# Mutating an antibody Fv against an SRPBCC family protein

The target is an SRPBCC family protein from Actinomycetes.

Target sequence: MIRNVHSRDLGVPAGPFVDRIQELWPPAWGRQEFDRPLGVGADGGHGPIRYHCTEYVPGSSITFEFSDRDGTHTLSASGTVLTHELIGRFALARRLQWALVIRWLHDACLEDFLDGCERAAGREPAAPARWSPWVRLVRRAFGLLMRQRQRA

Starting Fv, numbered sequentially along each chain: VH: QVQLVQSGGEVKKPGASVKVSCKASGYDITYNAISWVRQAPGQGLEWMGWIDAYNRKIKYAQKVQGRVSMTIDTHTSTANMELRSLRSDDTAVYYCAKILIILTVKKTYYEIDVWGQGTTVTVSS VL: DVVMTQSPLSLPVTLGQPASISCRSSQSVLNSNGNYYLSWFQQRPGQSPRRLIYKASNRASGVPDRFSGSGSGTDFTLKISRVEAEDVGVYYCMQHFQSPFTFGGGTKVEIK

Predicted starting complex, target first:
Amino acid sequence: MIRNVHSRDLGVPAGPFVDRIQELWPPAWGRQEFDRPLGVGADGGHGPIRYHCTEYVPGSSITFEFSDRDGTHTLSASGTVLTHELIGRFALARRLQWALVIRWLHDACLEDFLDGCERAAGREPAAPARWSPWVRLVRRAFGLLMRQRQRA
Amino acid sequence: QVQLVQSGGEVKKPGASVKVSCKASGYDITYNAISWVRQAPGQGLEWMGWIDAYNRKIKYAQKVQGRVSMTIDTHTSTANMELRSLRSDDTAVYYCAKILIILTVKKTYYEIDVWGQGTTVTVSS
Amino acid sequence: DVVMTQSPLSLPVTLGQPASISCRSSQSVLNSNGNYYLSWFQQRPGQSPRRLIYKASNRASGVPDRFSGSGSGTDFTLKISRVEAEDVGVYYCMQHFQSPFTFGGGTKVEIK
Repeated sequence: MIRNVHSRDLGVPAGPFVDRIQELWPPAWGRQEFDRPLGVGADGGHGPIRYHCTEYVPGSSITFEFSDRDGTHTLSASGTVLTHELIGRFALARRLQWALVIRWLHDACLEDFLDGCERAAGREPAAPARWSPWVRLVRRAFGLLMRQRQRA
Repeated sequence: QVQLVQSGGEVKKPGASVKVSCKASGYDITYNAISWVRQAPGQGLEWMGWIDAYNRKIKYAQKVQGRVSMTIDTHTSTANMELRSLRSDDTAVYYCAKILIILTVKKTYYEIDVWGQGTTVTVSS
Repeated sequence: DVVMTQSPLSLPVTLGQPASISCRSSQSVLNSNGNYYLSWFQQRPGQSPRRLIYKASNRASGVPDRFSGSGSGTDFTLKISRVEAEDVGVYYCMQHFQSPFTFGGGTKVEIK
């Protein structure tokens, strides 16, 4: 079982930022888009990552299940702290993919997201996210692969 | 800080009505619900109903159906519960409680997370 | 209606010893998403209830880690690993899977 957690103290009540997940999602990682307005039953995701909303507690938490693998991701608020949790029960091949590649992209994406939330809360992050050389390389490779598929 | 502050205790005669108020602060009442729960002296907790400001729904416990009214005033962030035709067995501490509204694919669930301090209502001749 | 049955009704314990409270529902309170809609509340003498556990096993914010909830099927347990003097009070389980919401009868925890 994989568990990945990212948190940020926003310095203001974090609940409203749960409701604004789609608005605040970092565009560099693909816009978060759904087949209907975001809410329970909405199906979509960002870039190649597909998921659907299974639980929503307004101002408190929103939970998505991955559409092509066994796992969830949840954005939740407690006081001024916003937390994103990913739980995955992935098969061996996806666990290797996670460890070598996807985890690093996920971490970078979530730190960008939390930076954006902190800025929307009215303050500059103390240590703004920076993409590692590995993340930059992988993003370039995925970008080339996606363009190849579109041309084919 | 989430808080629910209730109106003061009351002494009433049988046949009268009582209105208990519950002022919410520290959260947006329009995205939540309020439950009312009572506790007779020396007894356990008894659910009376809830009012859901988000989905605009109300549910009353059958035992008090027809005698109870629950409202939410979103401008003042205040929930009210009125119990009419009081009887001596309505003597209890009345609690309001904040409910998280949990939306799921199949149905909506309601989860109590914060309680008010309670309001003692005594019904005696 | 879902009937919630608690046992024991009275639980005298020695300070520092564990305590275990049982709650049984008359029907399932499990959603297909894997969540049990079952909560535990503590009511200290003269106070309003406070939430200890939600969704059967999740500790509410500010609740000491000596409190834990577990369960499967229709059987649920609240455990206090080492009872402290401040844990005196009445403990209630509640199902909120369907209306009407129903509470267990309560378990009075006392220091002997």

All structures and outcomes here are computed, so a change in binding is always a prediction and never a measurement.

## Heavy V105->E

Heavy V105, in CDR-H3, rests against V40 in a loop of the target. With glutamate in its place, predicted affinity is essentially unchanged. E105 still lies on target V40 and also reaches T54, but forms no salt bridge. The position seems to tolerate a charge without profiting from it, and the starting design remains the incumbent.

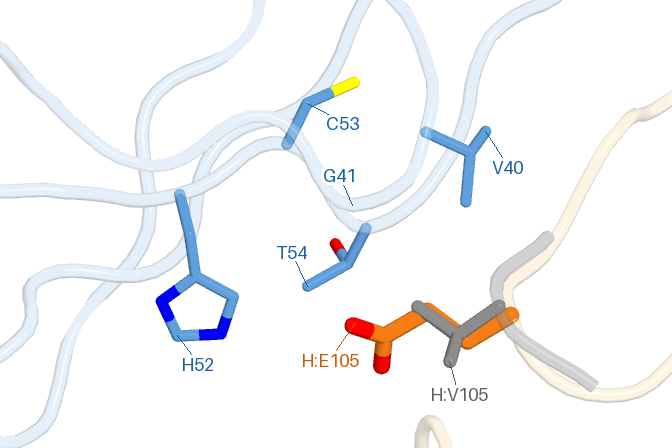
Heavy V105->E near target V40, T54 and their neighbors, with the old side chain in gray, the new one in orange and target residues in blue. The close-ups each come from a single predicted structure, whose polar contacts are dashed; some don't hold up in repeat predictions, and the text doesn't count them.

## Heavy Y31->R

In CDR-H1, heavy Y31 lays its ring against the target's loop residue P58. Swapping it for arginine is predicted to improve binding. R31 forms a salt bridge with D19, on a target helix, and a hydrogen bond to Y56, on a target strand. Its long, positively charged side chain probably helps by reaching polar partners that the tyrosine left unused. This variant becomes the incumbent.

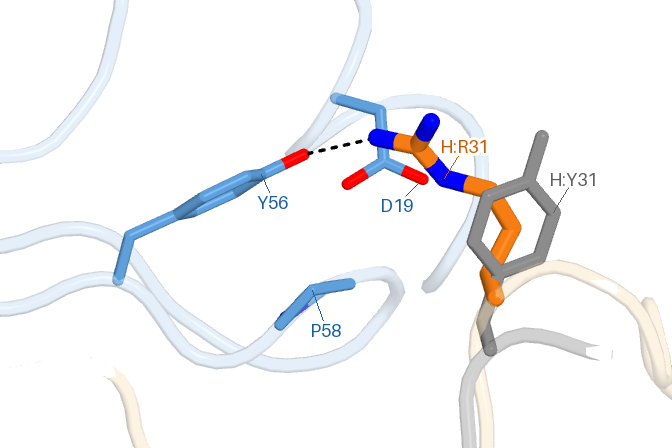
Heavy Y31->R with target D19, Y56 and P58.

## Heavy N32->Y

The next residue along, heavy N32, only grazes target P58. A tyrosine here makes the modelled interaction much weaker. Y32 gets no better hold on the proline, and the surrounding contacts shift: heavy R31 loses its bonds to target D19 and Y56, and heavy Y54 leaves P58. Light N35 and Y37 gain hydrogen bonds to target E55, which apparently fail to compensate. In this background the larger ring seems to disturb how the antibody sits, and it is not kept.

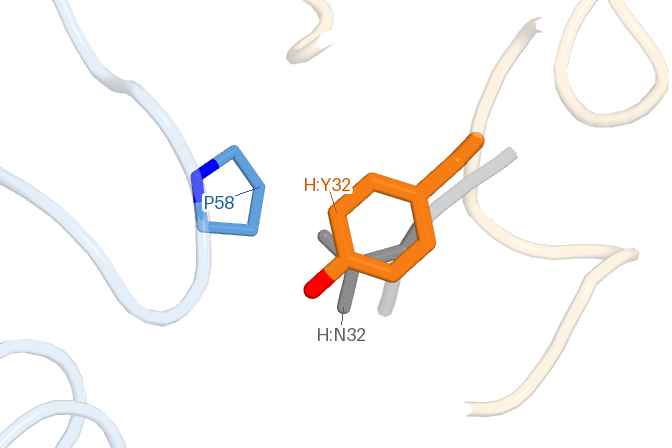
Heavy N32->Y beside target P58.

## Heavy R31->F

Heavy R31 holds the salt bridge to target D19 and the hydrogen bond to Y56. The phenylalanine variant comes out far behind in the prediction. F31 leans on target P58, as the original tyrosine did, but has neither a charge nor a hydrogen bond donor in its side chain. Losing all polar character next to an aspartate is a plausible cause, and arginine stays.

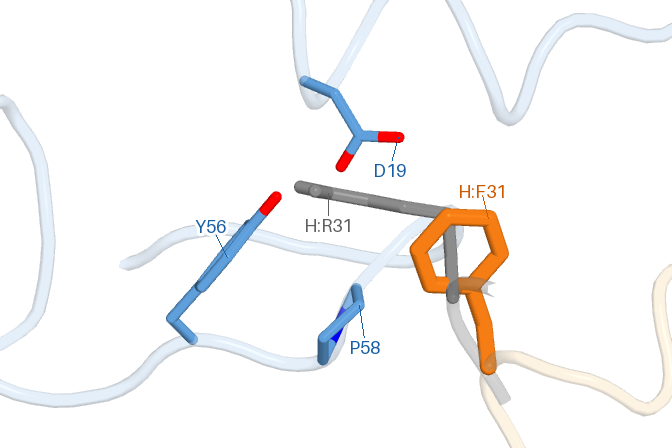
Heavy R31->F with target D19, Y56 and P58.

## Heavy L103->I

Heavy L103, in CDR-H3, makes a backbone-to-backbone hydrogen bond with target Y56, while its side chain sits against Y56 and P58. Predicted affinity increases when it becomes isoleucine. I103 keeps all of this and adds contact with target V40, and heavy R31 now also touches P58. Isoleucine branches closer to the backbone, which may fit this hydrophobic patch better and favor the extended shape suited to pairing with a strand. The mutation joins R31 in the incumbent.

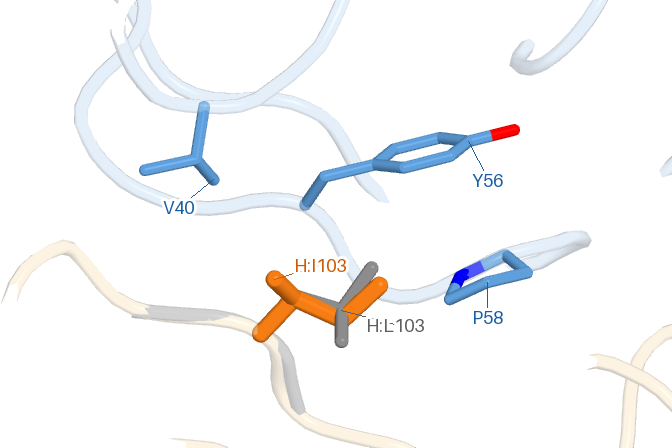
Heavy L103->I among target V40, Y56 and P58.

## Heavy T30->S + N32->Y + N55->Q + I99->M

Of these heavy residues, only N32 meets the target, with its light touch on P58. T30 in CDR-H1, N55 in CDR-H2 and I99 in CDR-H3 make no lasting contact. Together, the four mutations come out ahead in the prediction, and all are carried forward.

S30, Q55 and M99 also stay clear of the target, while Y32 brushes its P58 and G59. CDR-H3 settles a little differently: heavy T104 gains contact with target E55, heavy L100 loosens from V57, and heavy V105 leaves V40. These contacts do not clearly explain the gain, and no single mutation can be credited. N32->Y was very costly earlier, so its effect appears to depend on the other new residues, on I103, or on both.

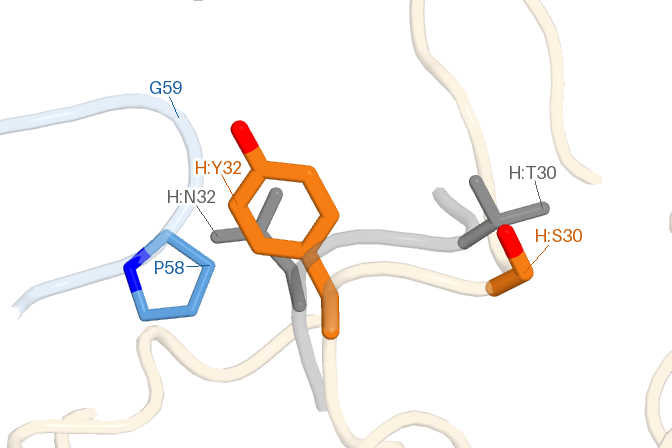
Heavy N32->Y and T30->S with target P58 and G59.

## Heavy L100->T

Heavy L100, in CDR-H3, now just skims target V57. Threonine at this position is predicted to impair binding. The shorter, more polar side chain has no steady contact with the target. Even marginal hydrophobic cover for V57 may be useful, or leucine may help support its own loop. The incumbent keeps L100.

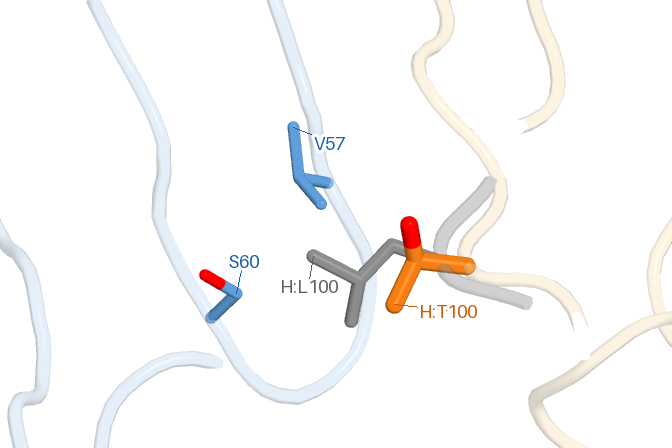
Heavy L100->T near target V57 and S60.

## Heavy R31->Y + Y32->N + L100->P + I103->Q

This variant restores the starting residues at heavy 31, which bonds to target D19 and Y56, and heavy 32, which brushes P58 and G59. It also replaces heavy L100, at the edge of target V57, and heavy I103, which covers V40, Y56 and P58. Predicted affinity decreases sharply, and the set is dropped.

Y31 contacts only target P58, N32 makes no steady contact, and P100 still skims V57. Q103 retains the backbone hydrogen bond and packing with target Y56 but gives up V40 and P58. Heavy V105 regains target V40, while heavy T104 loses E55. A polar glutamine on a hydrophobic patch and a proline constraining the loop are both suspects, though their effects cannot be separated.

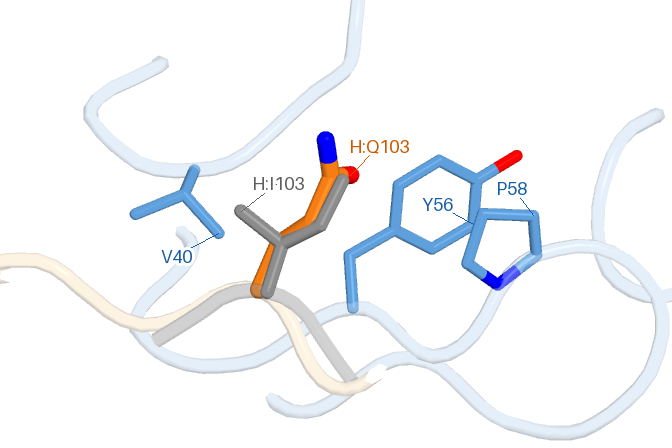
Heavy I103->Q with target V40, Y56 and P58.

## Heavy R31->Y

Here the return to tyrosine comes alone, replacing an arginine that lies against target D19 and bonds to both D19 and Y56. The modelled interaction is about as strong as before. Y31 lacks those bonds but now packs against both target D19 and P58, where the original tyrosine reached only P58. The added packing may offset the loss, so arginine's earlier advantage seems to depend on the background. The incumbent retains R31.

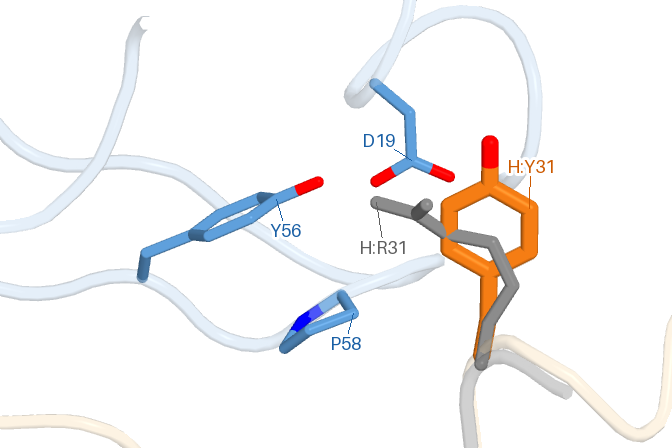
Heavy R31->Y with target D19, Y56 and P58.

## Heavy I101->S

Heavy I101, in CDR-H3, makes only glancing contact with target Y56, V57 and P58. Shrinking it to serine is predicted to impair binding severely. S101 has the same glancing contacts, so they do not account for the result. One possibility is that isoleucine's hydrophobic bulk holds CDR-H3 in shape. It stays in place.

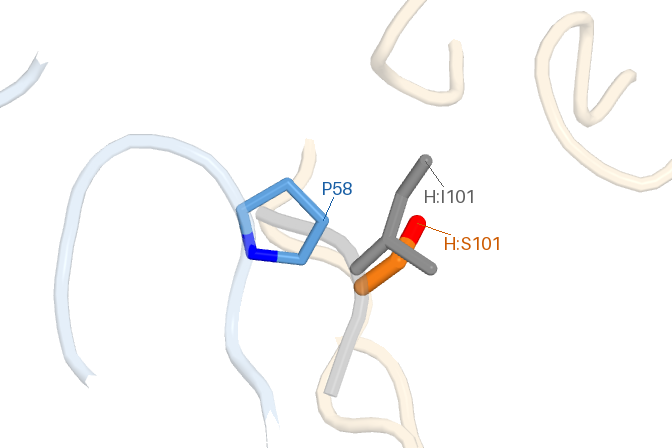
Heavy I101->S near target P58.

## Heavy R31->S + Y54->W + L100->F + I102->L

In the incumbent, heavy R31 bonds to target D19 and Y56, and heavy Y54, in CDR-H2, rests on Y56 and P58. In CDR-H3, L100 skims target V57 and I102 lies across E55 and V57. The combination falls far behind in the prediction and is discarded. No reliable binding arrangement emerges, so its contacts cannot be read. Removing the salt bridge while enlarging or reshaping three hydrophobic side chains may be more than the site can accommodate.

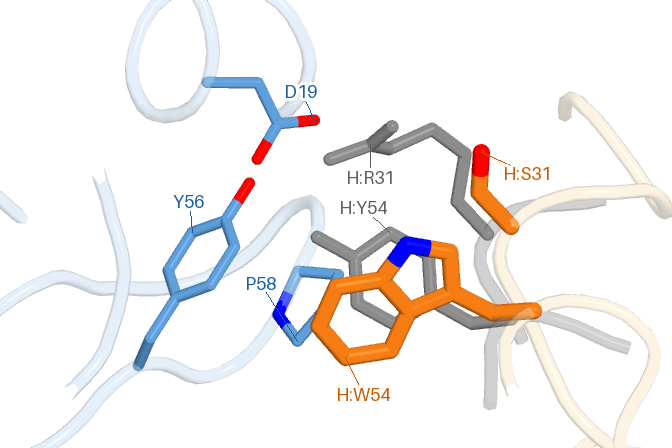
Heavy Y54->W and R31->S, overlaid on the incumbent's pose, with target D19, Y56 and P58.

## Heavy T104->I

Heavy T104, in CDR-H3, sits against E55 on the target strand. With isoleucine, the modelled interaction gets far weaker. I104 still contacts E55, while heavy V105 slips from target T54 to V40. A larger, purely hydrophobic side chain is probably a poor neighbor for a carboxylate, and it may also nudge the loop. Threonine is retained.

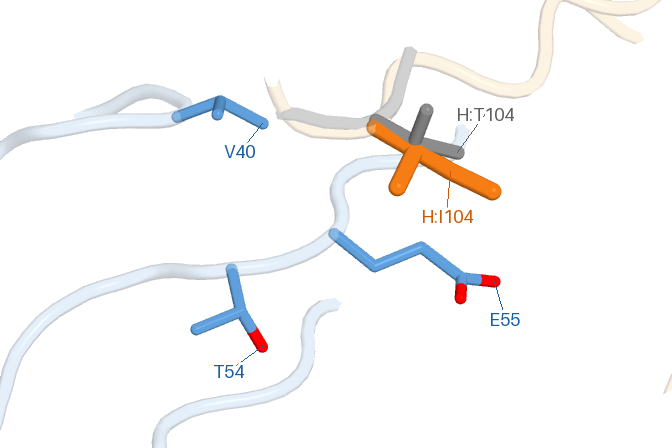
Heavy T104->I with target V40, T54 and E55.

## Heavy R31->W

Tryptophan is next to replace heavy R31, the partner of target D19 and Y56. Predicted affinity decreases, and the incumbent stands. W31 packs against target D19 and P58 without the salt bridge or hydrogen bond. Tyrosine made the same contacts at no apparent cost, so packing alone does not explain the difference. Its hydroxyl may suit the aspartate's surroundings better than a bulky indole does, which would also fit the poor showing of phenylalanine.

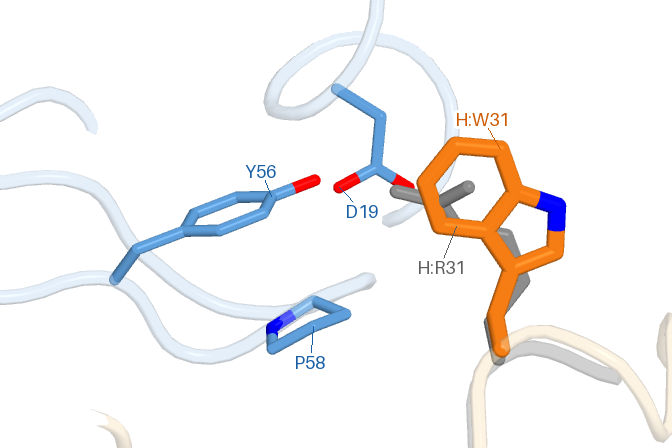
Heavy R31->W with target D19, Y56 and P58.

## Heavy I102->P

Heavy I102 spans target E55 and V57, right before the backbone hydrogen bond made by heavy I103. Proline brings a steep drop in predicted affinity, and the complex has no dependable pose. Its ring restricts the backbone and offers less reach than isoleucine, which could upset both the packing and the neighboring bond. The mutation is not adopted.

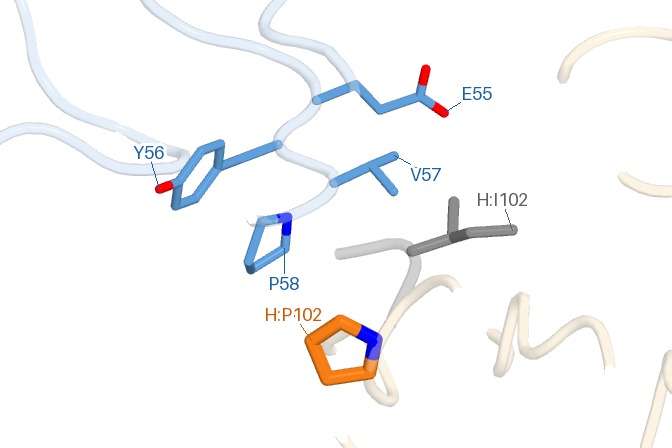
Heavy I102->P, overlaid on the incumbent's pose, along target E55, Y56, V57 and P58.

## Heavy V105->I

Heavy V105 now rests on target T54. Lengthening it to isoleucine leaves predicted binding about level. I105 reaches both target V40 and T54, and heavy L100 settles back onto V57. As with glutamate, extra contact from this position brings no clear benefit, suggesting that it lies at a forgiving edge of the interface. Valine remains.

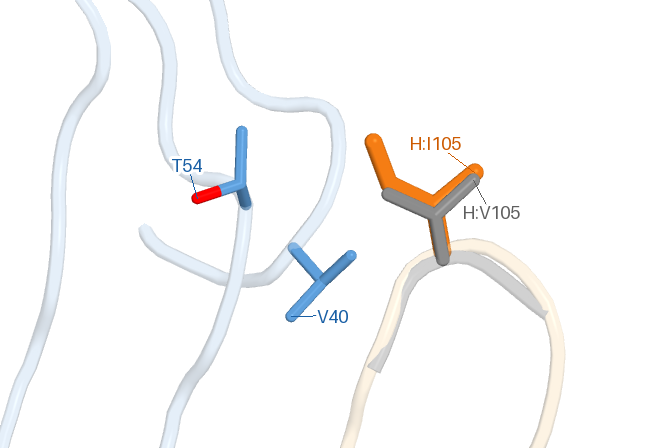
Heavy V105->I with target V40 and T54.

## Heavy Y54->W + I101->L + I102->L + light N33->L

Heavy Y54 covers target Y56 and P58, heavy I101 grazes Y56 through P58, and heavy I102 lies on E55 and V57. Light N33, in CDR-L1, is just within reach of target E55. Changing all four is predicted to impair binding greatly, and the incumbent is unchanged. The variant's placement on the target is too uncertain to assign contacts. It shares Y54->W and I102->L with the earlier combination that also lost its pose, which casts suspicion on them, but neither is tested alone.

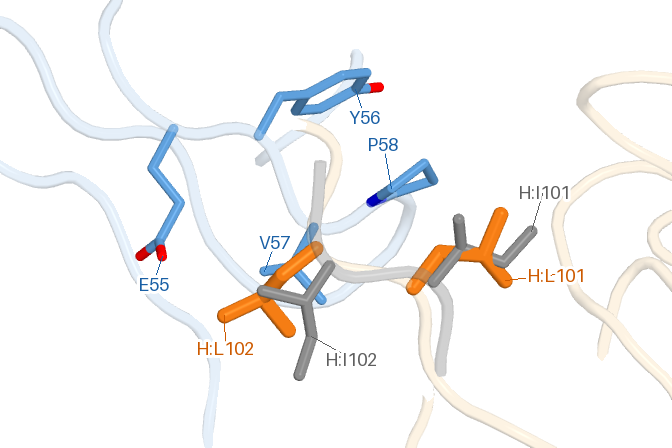
Heavy I102->L and I101->L, overlaid on the incumbent's pose, with target E55, Y56, V57 and P58.

## Heavy I102->F

This variant puts an aromatic ring where heavy I102 meets target E55 and V57. It comes out well behind in the prediction, by a large margin and without a trustworthy pose, so isoleucine stays. Phenylalanine preserves hydrophobicity, yet fares badly just as proline did. The position probably needs isoleucine's particular size and branching to fit against the strand.

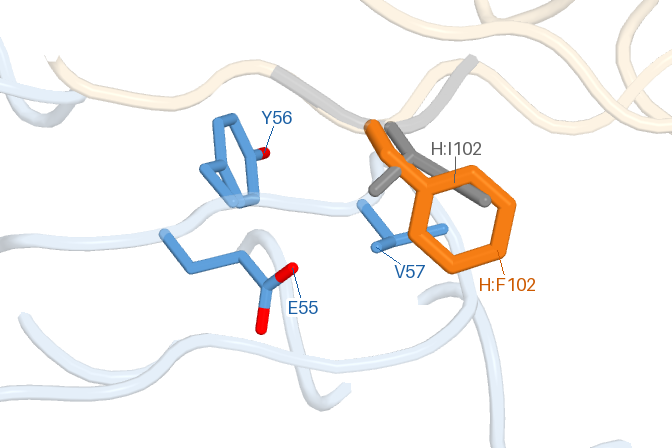
Heavy I102->F with target E55, Y56 and V57.

## The best design and what the target wants

The best design carries heavy T30->S + Y31->R + N32->Y + N55->Q + I99->M + L103->I, with the light chain unchanged. Its predicted binding is far better than that of the starting Fv, and its interface is modelled with confidence.

Final sequence: VH: QVQLVQSGGEVKKPGASVKVSCKASGYDISRYAISWVRQAPGQGLEWMGWIDAYQRKIKYAQKVQGRVSMTIDTHTSTANMELRSLRSDDTAVYYCAKMLIIITVKKTYYEIDVWGQGTTVTVSS VL: DVVMTQSPLSLPVTLGQPASISCRSSQSVLNSNGNYYLSWFQQRPGQSPRRLIYKASNRASGVPDRFSGSGSGTDFTLKISRVEAEDVGVYYCMQHFQSPFTFGGGTKVEIK

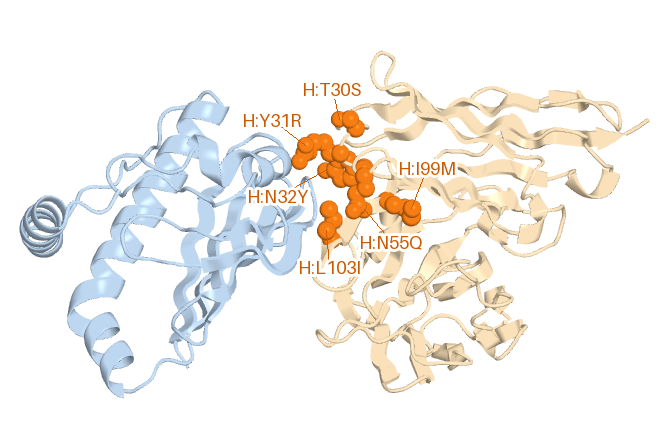
The final complex, with the target in pale blue, the binder in pale orange and the side chains that differ from the start as orange spheres.

The predictions favor a CDR-H3 that lies along the target's T54 to V57 strand. At heavy 103 they favor isoleucine, covering target V40, Y56 and P58 while its backbone bonds to Y56. They also favor isoleucine at heavy 102, across target E55 and V57, and a small polar threonine at heavy 104, beside E55. Hydrophobic side chains are preferred at heavy 100 and 101 despite their slight contact, whereas heavy 105 accepts valine or the alternatives tried.

Outside that loop, heavy Y54 covers target Y56 and P58, and heavy 31 does best with a side chain that is polar at its tip. Arginine pairs with target D19 and bonds to Y56, although tyrosine matches it in the final background.

The predictions argue against phenylalanine or tryptophan at heavy 31, small polar residues at 100 or 101, proline or phenylalanine at 102, and hydrophobic bulk at 104. Tyrosine at heavy 32 is favored only in the company of the other retained mutations, so it is best not transferred alone.